# Changing a nanobody against DnaJ homolog subfamily C member 17

The target is the J-domain region of DnaJ homolog subfamily C member 17, a member of the Hsp40 co-chaperone family.

Target sequence: LITTAKEILQMDLYGLLGIGSSATTKEIKKAYRQKALTCHPDKNPDNPKAAELFHQLSQALEVLTDAAAKAAYDKICAAKKQAEERNKKLDDKRKKIKLGE

Starting nanobody: QVQLVESGGGLVQTGGSLRLSCAASGRTLDINAVGWFRQAPGKEREFVSSIDRFGDSIFYANSVKGRFTISRDNAKNTVYLQMNSLKAEDTAVYYCAASYYFLDNPGSPENYKYWGQGTQVTVSS

The predicted pose of the binder on its target:
């Protein structure tokens, strides 16, 4: 199965490469080289998950080393974090209202 | 899953210039190395030049250093070989080749999985 461009943007691309969101382009490239070796299709010929992971690593690399694509991806990640923090505050409010009854 | 098509070959006089193109299609995001090779009649295929996905590792055969320049345009999925100061010895069929891997030994043809059909370069006096 091939991960689509829309699906890859919903993944944790930094986590896929095993790096932090502040990683430099040099660090991103190094992580890709090392991760790609472990899921290399020639070393895992009967494992379709290794071939798909190799492709996902290639997609992550393309997003994170293109300045415009990376900026768009980081905005998506920031929006998700803000939405999660808002939902946590609403859940905390609901808990406090119930306990103050 | 990757297709490579060379173009830009032709007949040129000694001292002239040509630019070869290698256009890639298919699953091109997985390509991490592209090389140019050439083969003259009766000779073994020989390495000319290679470039990695980022343009960080570029190699040239000694016979072409200073005369040939490899480059890439990622937006067009195309690798170029600018050939200047052409000599009769440069006459050959030129092939582009691609690998899924970053290569420590880009001069070995067995390290490349995908090959184009080749383009003829003829240098006459």
């Amino acid at each position: 199965l091939i991960t689509t461009a829309k699906e890859i943007l919903q993944m944790d691309l930094y986590g896929l490469l095993g790096i932090g969101s502040s990683a430099t382009t040099k660090e991103i490239k190094k992580a890709y080289r090392q991760k790609a070796l472990t899921c290399h299709p020639d070393k895992n010929p009967d494992n379709p998950k290794a071939a798909e992971l190799f492709h996902q690593l290639s997609q992550a690399l393309e997003v994170l080393t293109d300045a415009a694509a990376k900026a768009a991806y980081d905005k998506i990640c920031a929006a998700k974090k803000q939405a999660e923090e808002r939902n946590k505050k609403l859940d905390d409010k609901r808990k406090k209202i119930k306990l103050g009854e | 899953q990757v297709q490579l098509v060379e173009s830009g070959g032709g007949l040129v006089q000694t001292g002239g210039s040509l630019r070869l193109s290698c256009a890639a299609s298919g699953r091109t995001l997985d390509i991490n190395a592209v090389g140019w090779f050439r083969q003259a009649p009766g000779k073994e295929r020989e390495f000319v030049s290679s470039i990695d996905r980022f343009g960080d590792s570029i190699f040239y055969a000694n016979s072409v250093k200073g005369r040939f320049t490899i480059s890439r345009d990622n937006a067009k999925n195309t690798v170029y070989l600018q050939m200047n100061s052409l000599k009769a010895e440069d006459t050959a069929v030129y092939y582009c080749a691609a690998s899924y891997y970053f290569l420590d030994n880009p001069g070995s043809p067995e390290n490349y999985k995908y090959w184009g059909q080749g383009t003829q370069v003829t240098v006459s006096s």

The site is mostly helical. It includes the target's basic K29 and R33, acidic D42 and E62, hydrophobic or aromatic Y32, F54 and L61, and polar H55, S58 and Q59, along with H40 in a loop.

Numbering runs sequentially along each chain, with no antibody scheme. Residues marked "target" belong to the target, and all others to the nanobody, whose binding loops are CDR1, CDR2 and CDR3. Each trial alters the reference, the best design so far, and its changes are kept only if it does better. All structures and changes in binding here are predicted, not measured.

## CDR2 and its neighbouring loops

Trial 1. Is the variant with R53->G and D56->Y predicted to bind better or worse than the reference?

Result: Worse. In CDR2, R53 lies against target L61 and forms a salt bridge with target E62, while D56 only grazes target K29. The variant cannot be placed reliably. Glycine offers neither arginine's reach nor its charge, a plausible cause, though the tyrosine may contribute.

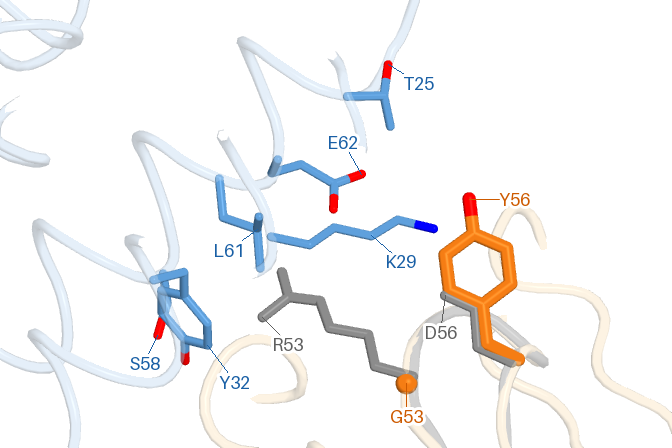
R53->G and D56->Y near target K29, L61 and E62, with the variant laid onto the earlier pose, old side chains gray, new ones orange and target residues blue. Throughout, dashed lines are the polar contacts of just the one model drawn; the discussion ignores those that don't recur across predictions.

Trial 2. Are D30->L, R53->Y and Y101->T, taken together, expected to favour binding?

Result: No, they are unfavourable. D30 in CDR1 hydrogen-bonds to target H55 and S58, and Y101 in CDR3 to target H40 and D42. Leucine has no polar group, threonine is much shorter than tyrosine, and tyrosine at 53 cannot make the salt bridge. No dependable pose emerges, and any of these losses could be responsible.

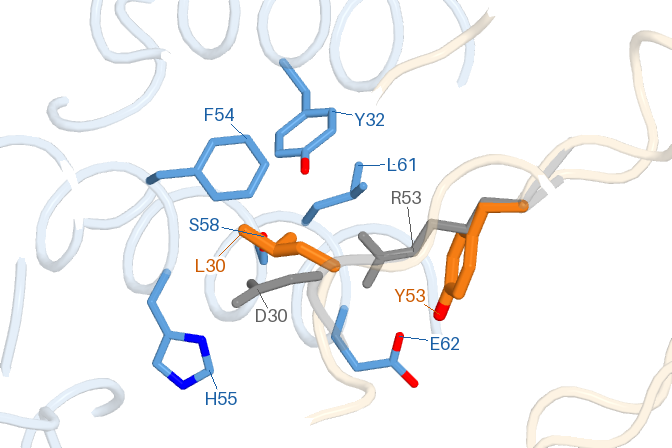
D30->L and R53->Y near target H55, S58 and E62, with the variant laid onto the earlier pose.

Trial 3. Is the combination of N32->L, F54->Y and Y101->W a predicted upgrade?

Result: No, a downgrade. N32 in CDR1 hydrogen-bonds to target Y32, which a leucine side chain cannot do. F54 in CDR2 rests against target K29 and L61, where tyrosine would add a hydroxyl, and tryptophan brings more bulk to position 101. The binding mode becomes uncertain, and the effects cannot be separated.

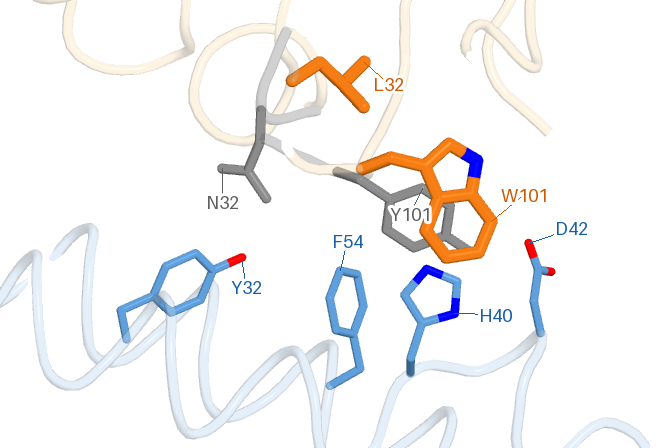
Y101->W and N32->L near target Y32, H40 and D42, with the variant laid onto the earlier pose.

## CDR3 and CDR1 along the target helices

Trial 4. In the model, does F102->L bind better or worse than the reference?

Result: Worse. F102 in CDR3 sits against target Y32 and R33, and with leucine no convincing complex forms. Both side chains are hydrophobic, so this lone change suggests that the ring matters: a broad, flat face suits neighbouring tyrosine and arginine side chains.

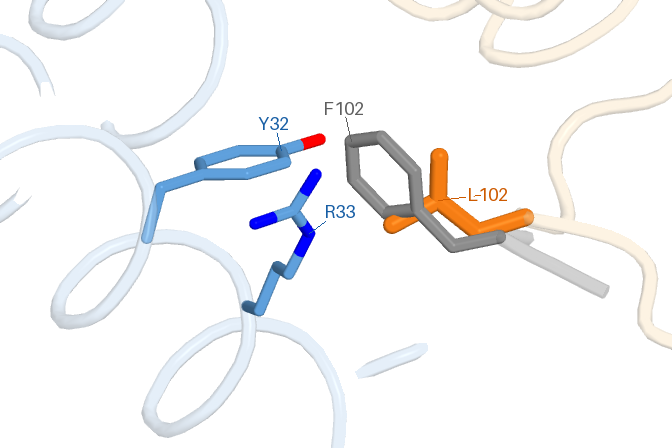
F102->L beside target Y32 and R33.

Trial 5. Is pairing L29->Y with R53->T predicted to be favourable?

Result: No, unfavourable. L29 in CDR1 touches target E62, the salt-bridge partner of R53. The variant, whose position is left unresolved, has a larger side chain at 29 and a short, neutral one at 53. Crowding or the missing charge could explain the decline.

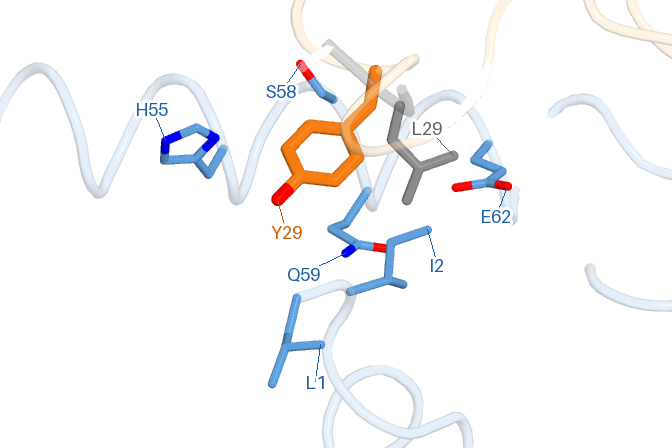
L29->Y near target S58, Q59 and E62.

Trial 6. Is D30->T an upgrade in computed binding?

Result: No, a downgrade. Besides hydrogen-bonding to target H55 and S58, D30 nestles against target F54 and H55. With threonine the model finds no settled arrangement. A hydroxyl on a branched side chain seems a poor substitute for this carboxylate.

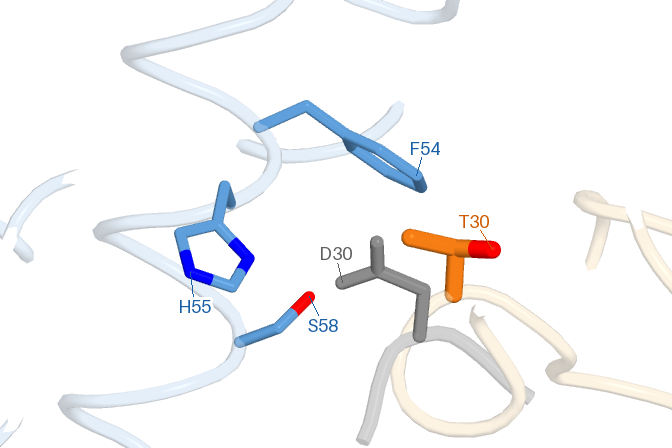
D30->T beside target F54, H55 and S58.

Trial 7. Is the variant with L29->V and Y101->H expected to bind better or worse?

Result: Better, and it becomes the reference. Where leucine touches target E62, valine also meets target S58 and Q59. H101 stays against target H40 and D42, keeping the hydrogen bond to the aspartate but losing the one to the histidine. Neighbouring Y100 now contacts target H40 and bonds to it through its backbone. Smaller side chains may let the loops settle closer, though neither change is tested alone.

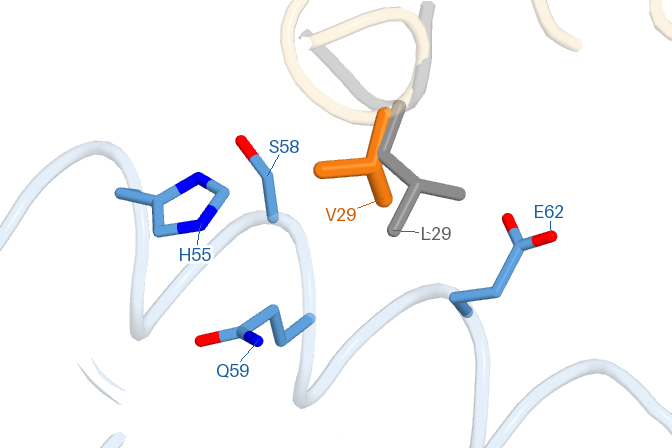
L29->V beside target S58, Q59 and E62.

## Around target K29, R33 and E62

Trial 8. Is D56->G a favourable change for predicted binding?

Result: No, unfavourable. In the current reference, D56 forms a salt bridge with target K29. Glycine removes the charge, and the variant has no well-defined pose. An acid appears useful beside this basic patch, although glycine may also loosen CDR2.

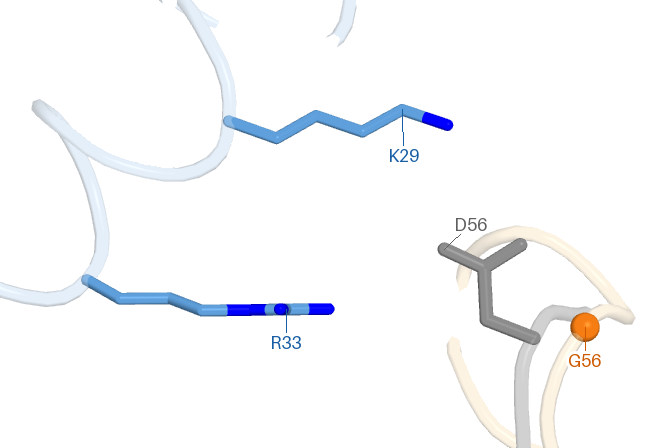
D56->G near target K29 and R33.

Trial 9. Are R53->H and F54->D a predicted upgrade?

Result: No, a large downgrade. R53 now adds hydrogen bonds to target Y32 and the backbone of target S58 to its earlier contacts. F54 covers target K29, R33 and L61. Histidine is shorter than arginine and mostly neutral, while aspartate puts a charge beside a leucine. Either could explain why the variant cannot be positioned with confidence.

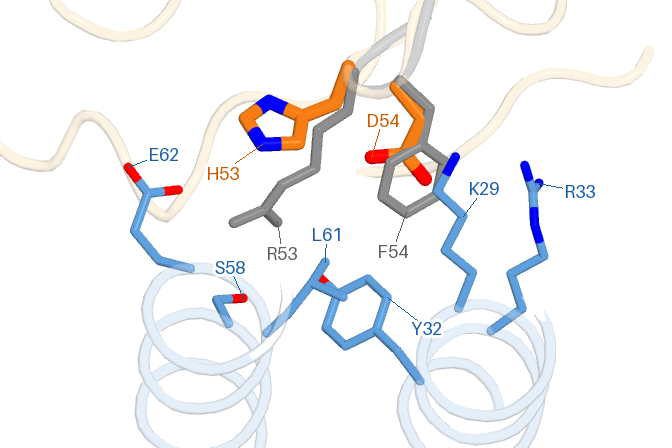
R53->H and F54->D near target K29, R33, L61 and E62, with the variant laid onto the earlier pose.

Trial 10. Is the variant with V29->S and D30->N modelled to bind better or worse?

Result: Far worse, with no trustworthy pose. Serine gives up the nonpolar surface that valine presents to target S58, Q59 and E62. Asparagine keeps aspartate's shape beside target H55 but loses its charge. Both look like modest substitutions, and which costs more is unknown.

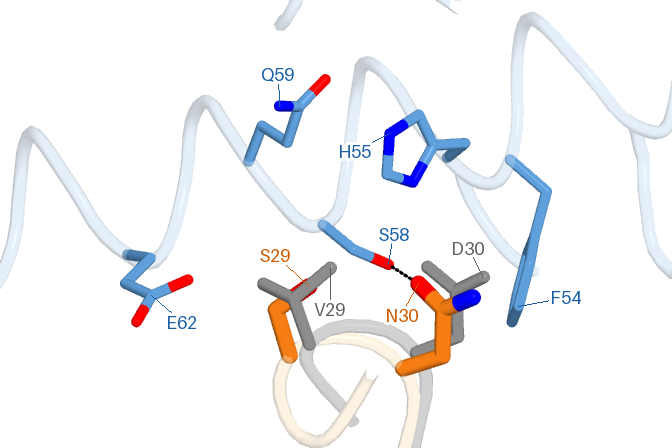
V29->S and D30->N near target H55, S58, Q59 and E62.

Trial 11. Are A33->V, D56->E and H101->Q together expected to favour binding?

Result: Yes, and all three are carried forward. The longer E56 forms salt bridges with both target K29 and R33, where aspartate reaches only the lysine. Q101 touches target H40 and bonds to it through its backbone, but leaves target D42. Position 33 in CDR1 has no lasting target contact either way, and R53 loses its bond to the target S58 backbone. The added salt bridge is an appealing explanation, but it is not isolated.

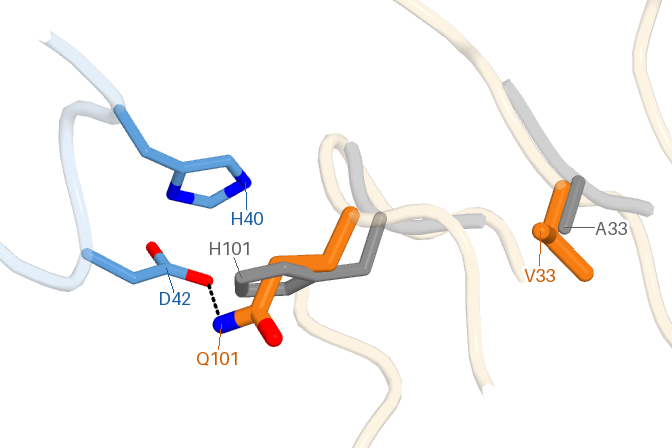
H101->Q and A33->V, with target H40 and D42.

Trial 12. Is the combination of V29->P, D52->E and R53->Q an upgrade in the model?

Result: No, a large downgrade, and the placement is unreliable. Proline constrains the CDR1 backbone. Glutamate lengthens the CDR2 acid that already pairs with target R33, and neutral glutamine cannot form a salt bridge with target E62. Each is a possible cause.

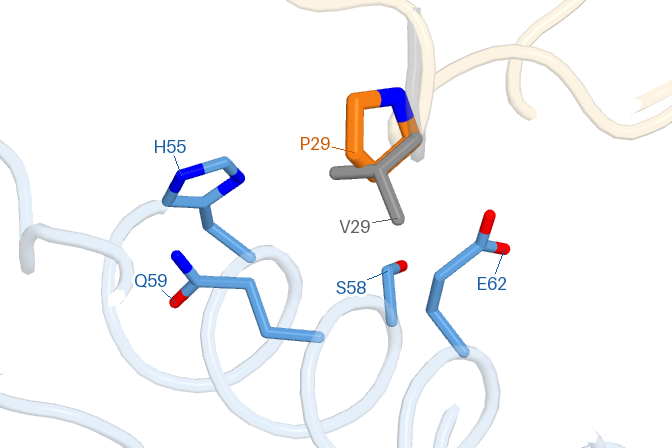
V29->P near target S58, Q59 and E62, with the variant laid onto the earlier pose.

## CDR1 beside target H55

Trial 13. Is the variant with R27->P, D30->E and N32->D predicted to bind better or worse?

Result: Worse. R27 lies along target H55 and hydrogen-bonds to it, whereas proline scarcely reaches it. E30 keeps the bond to target H55 but not to target S58, and D32 lets go of target Y32. R53 regains the target S58 backbone but loses target Y32 and E62, while F54 slips off target R33. The CDR1 changes thus seem to disturb CDR2 as well.

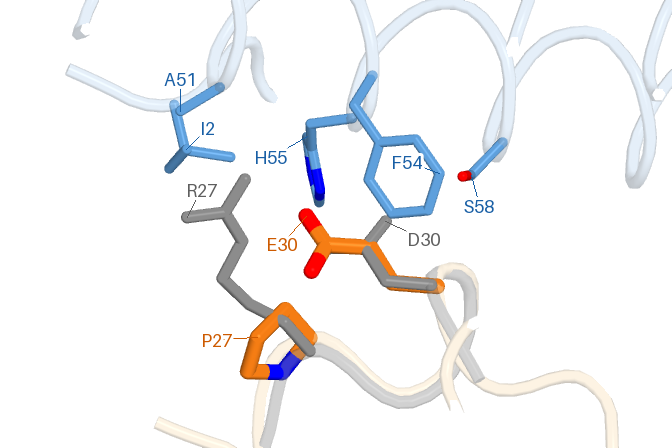
D30->E and R27->P near target F54, H55 and S58.

Trial 14. Is D30->Q computed to be a favourable change?

Result: No, unfavourable. Glutamine still touches target F54 and H55, but the hydrogen bonds to target H55 and S58 disappear, as does the one from R53 to target Y32. Together with the threonine result, this suggests that the position needs aspartate's particular reach and charge.

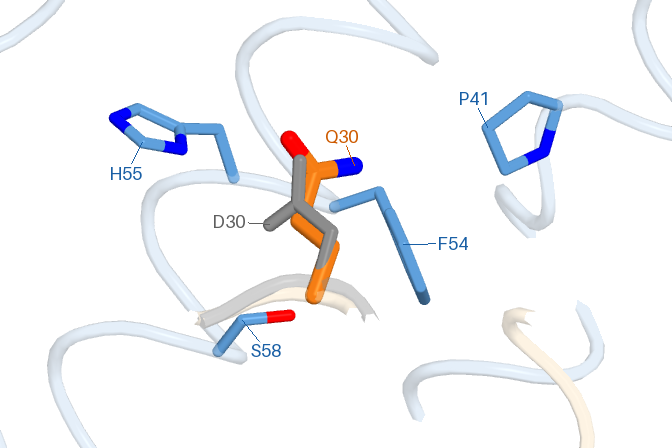
D30->Q beside target F54, H55 and S58.

Trial 15. Is R27->M a predicted upgrade?

Result: No, a sideways move, so arginine stays. Methionine gives up the hydrogen bond to target H55 but still lies against that residue and also touches target I2. Either the nonpolar contact compensates or the bond is worth little.

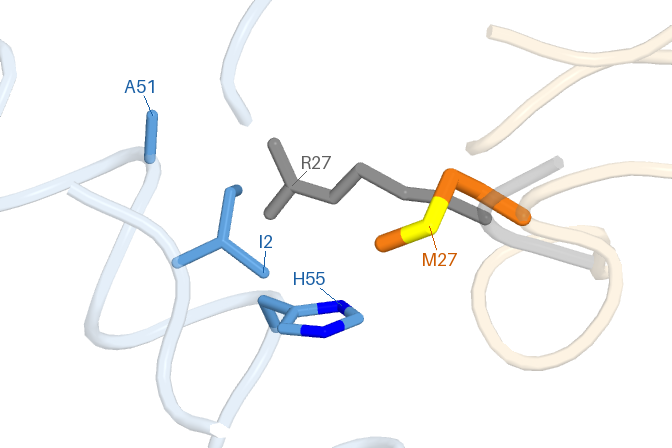
R27->M near target I2 and H55.

## From target H40 across the helical face

Trial 16. Is Y100->E expected to bind better or worse than the reference?

Result: Better, and it becomes the reference. In CDR3, Y100 touches target H40, P41 and F54, bonding to the histidine through its backbone. Glutamate leaves the proline, keeps the other contacts and hydrogen-bonds to target H40 with its side chain. That pairing probably helps, since a carboxylate is a good acceptor for histidine. The gain comes despite lost links from D30 to target S58, the Q101 backbone to target H40, and K113 to target D42.

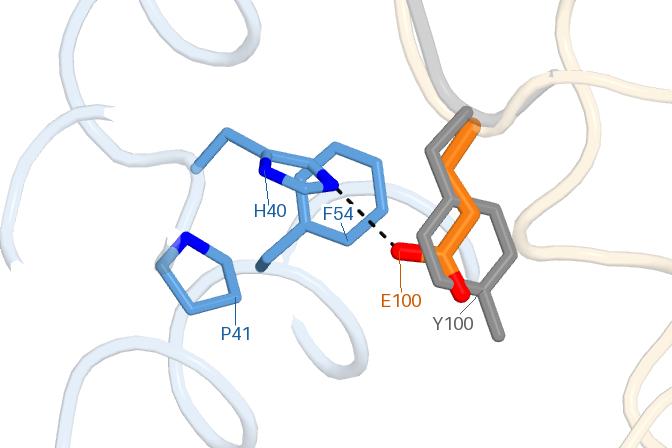
Y100->E beside target H40, P41 and F54.

Trial 17. Is T28->S favourable for modelled binding?

Result: It is neutral, and threonine stays. Neither side chain at this CDR1 position keeps hold of the target. D30 recovers its hydrogen bond to target S58 without a clear benefit, suggesting that this bond is not decisive.

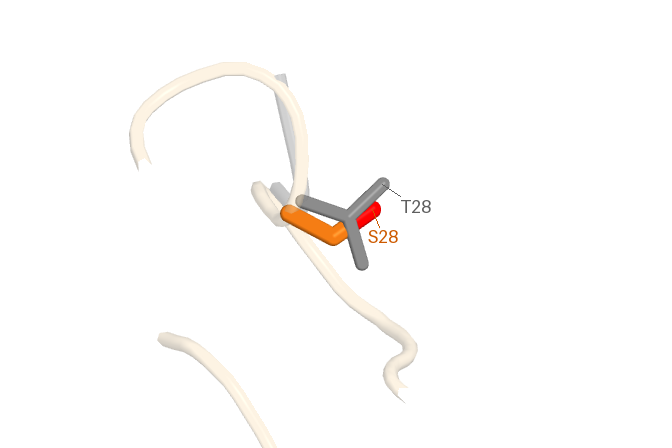
T28->S, with no target residue close enough to be drawn.

Trial 18. Are V29->I and R53->F an upgrade in predicted binding?

Result: No, a large downgrade, with no credible pose. Isoleucine adds a little bulk against target S58, Q59 and E62. Phenylalanine could cover target L61 but cannot reproduce arginine's polar bonds to target Y32 and E62. That is the more drastic change, though isoleucine cannot be cleared.

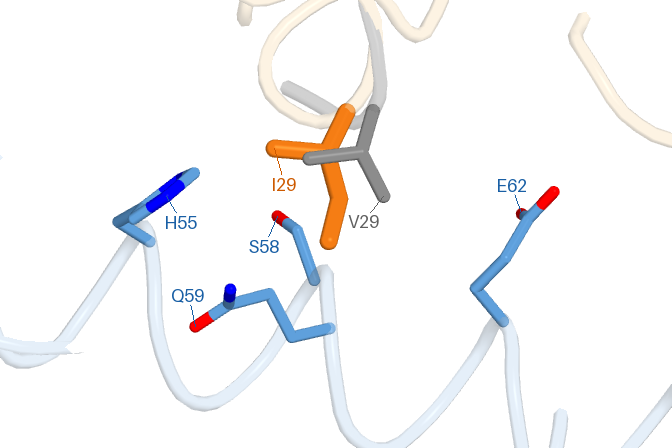
V29->I near target S58, Q59 and E62, with the variant laid onto the earlier pose.

Trial 19. Is N32->Y predicted to bind better or worse than the reference?

Result: Far worse. The nanobody's N32 fits against target Y32 and hydrogen-bonds to it. With tyrosine in its place, the complex is no longer modelled with confidence. The large ring probably lacks room and cannot make the same short-range bond.

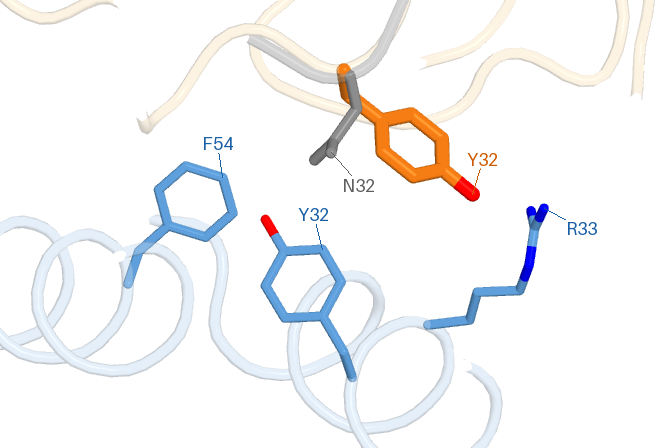
N32->Y near target Y32, R33 and F54, with the variant laid onto the earlier pose.

## What the target wants from a binder

The best design comes from trial 16 and differs from the start by L29->V, A33->V, D56->E, Y100->E and Y101->Q. It is predicted to bind far better than the start, with moderate confidence in its interface.

Final sequence: QVQLVESGGGLVQTGGSLRLSCAASGRTVDINVVGWFRQAPGKEREFVSSIDRFGESIFYANSVKGRFTISRDNAKNTVYLQMNSLKAEDTAVYYCAASEQFLDNPGSPENYKYWGQGTQVTVSS

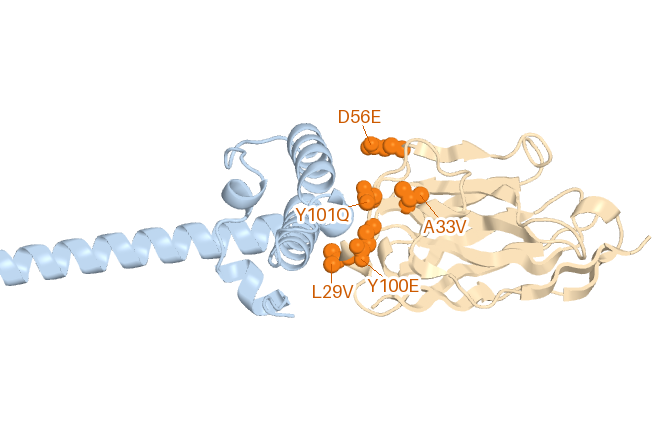
The whole final complex, with the target pale blue, the binder pale orange and side chains that differ from the start as orange spheres.

The predictions favour acids facing the target's basic residues and histidines: D52 and E56 at target R33 and K29, D30 at target H55, and E100 at target H40. They favour an aromatic ring at 102 against target Y32 and R33, and a small, neutral amide at 32. Single changes support the choices at 30, 32, 100 and 102, and the value of an acid at 56.

Other preferences rest on combined changes. Every variant lacking R53 fares worse, consistent with a long, positive side chain spanning target L61 and E62. The best design also has F54 against target K29, R33 and L61, a compact V29, and a polar Q101, which here touches target H40 and hydrogen-bonds to target D42. Positions 27 and 28 tolerate methionine and serine, respectively.

The predictions argue against removing the charge at 30, 53 or 56, adding a bulky ring at 32, or trading the ring at 102 for leucine.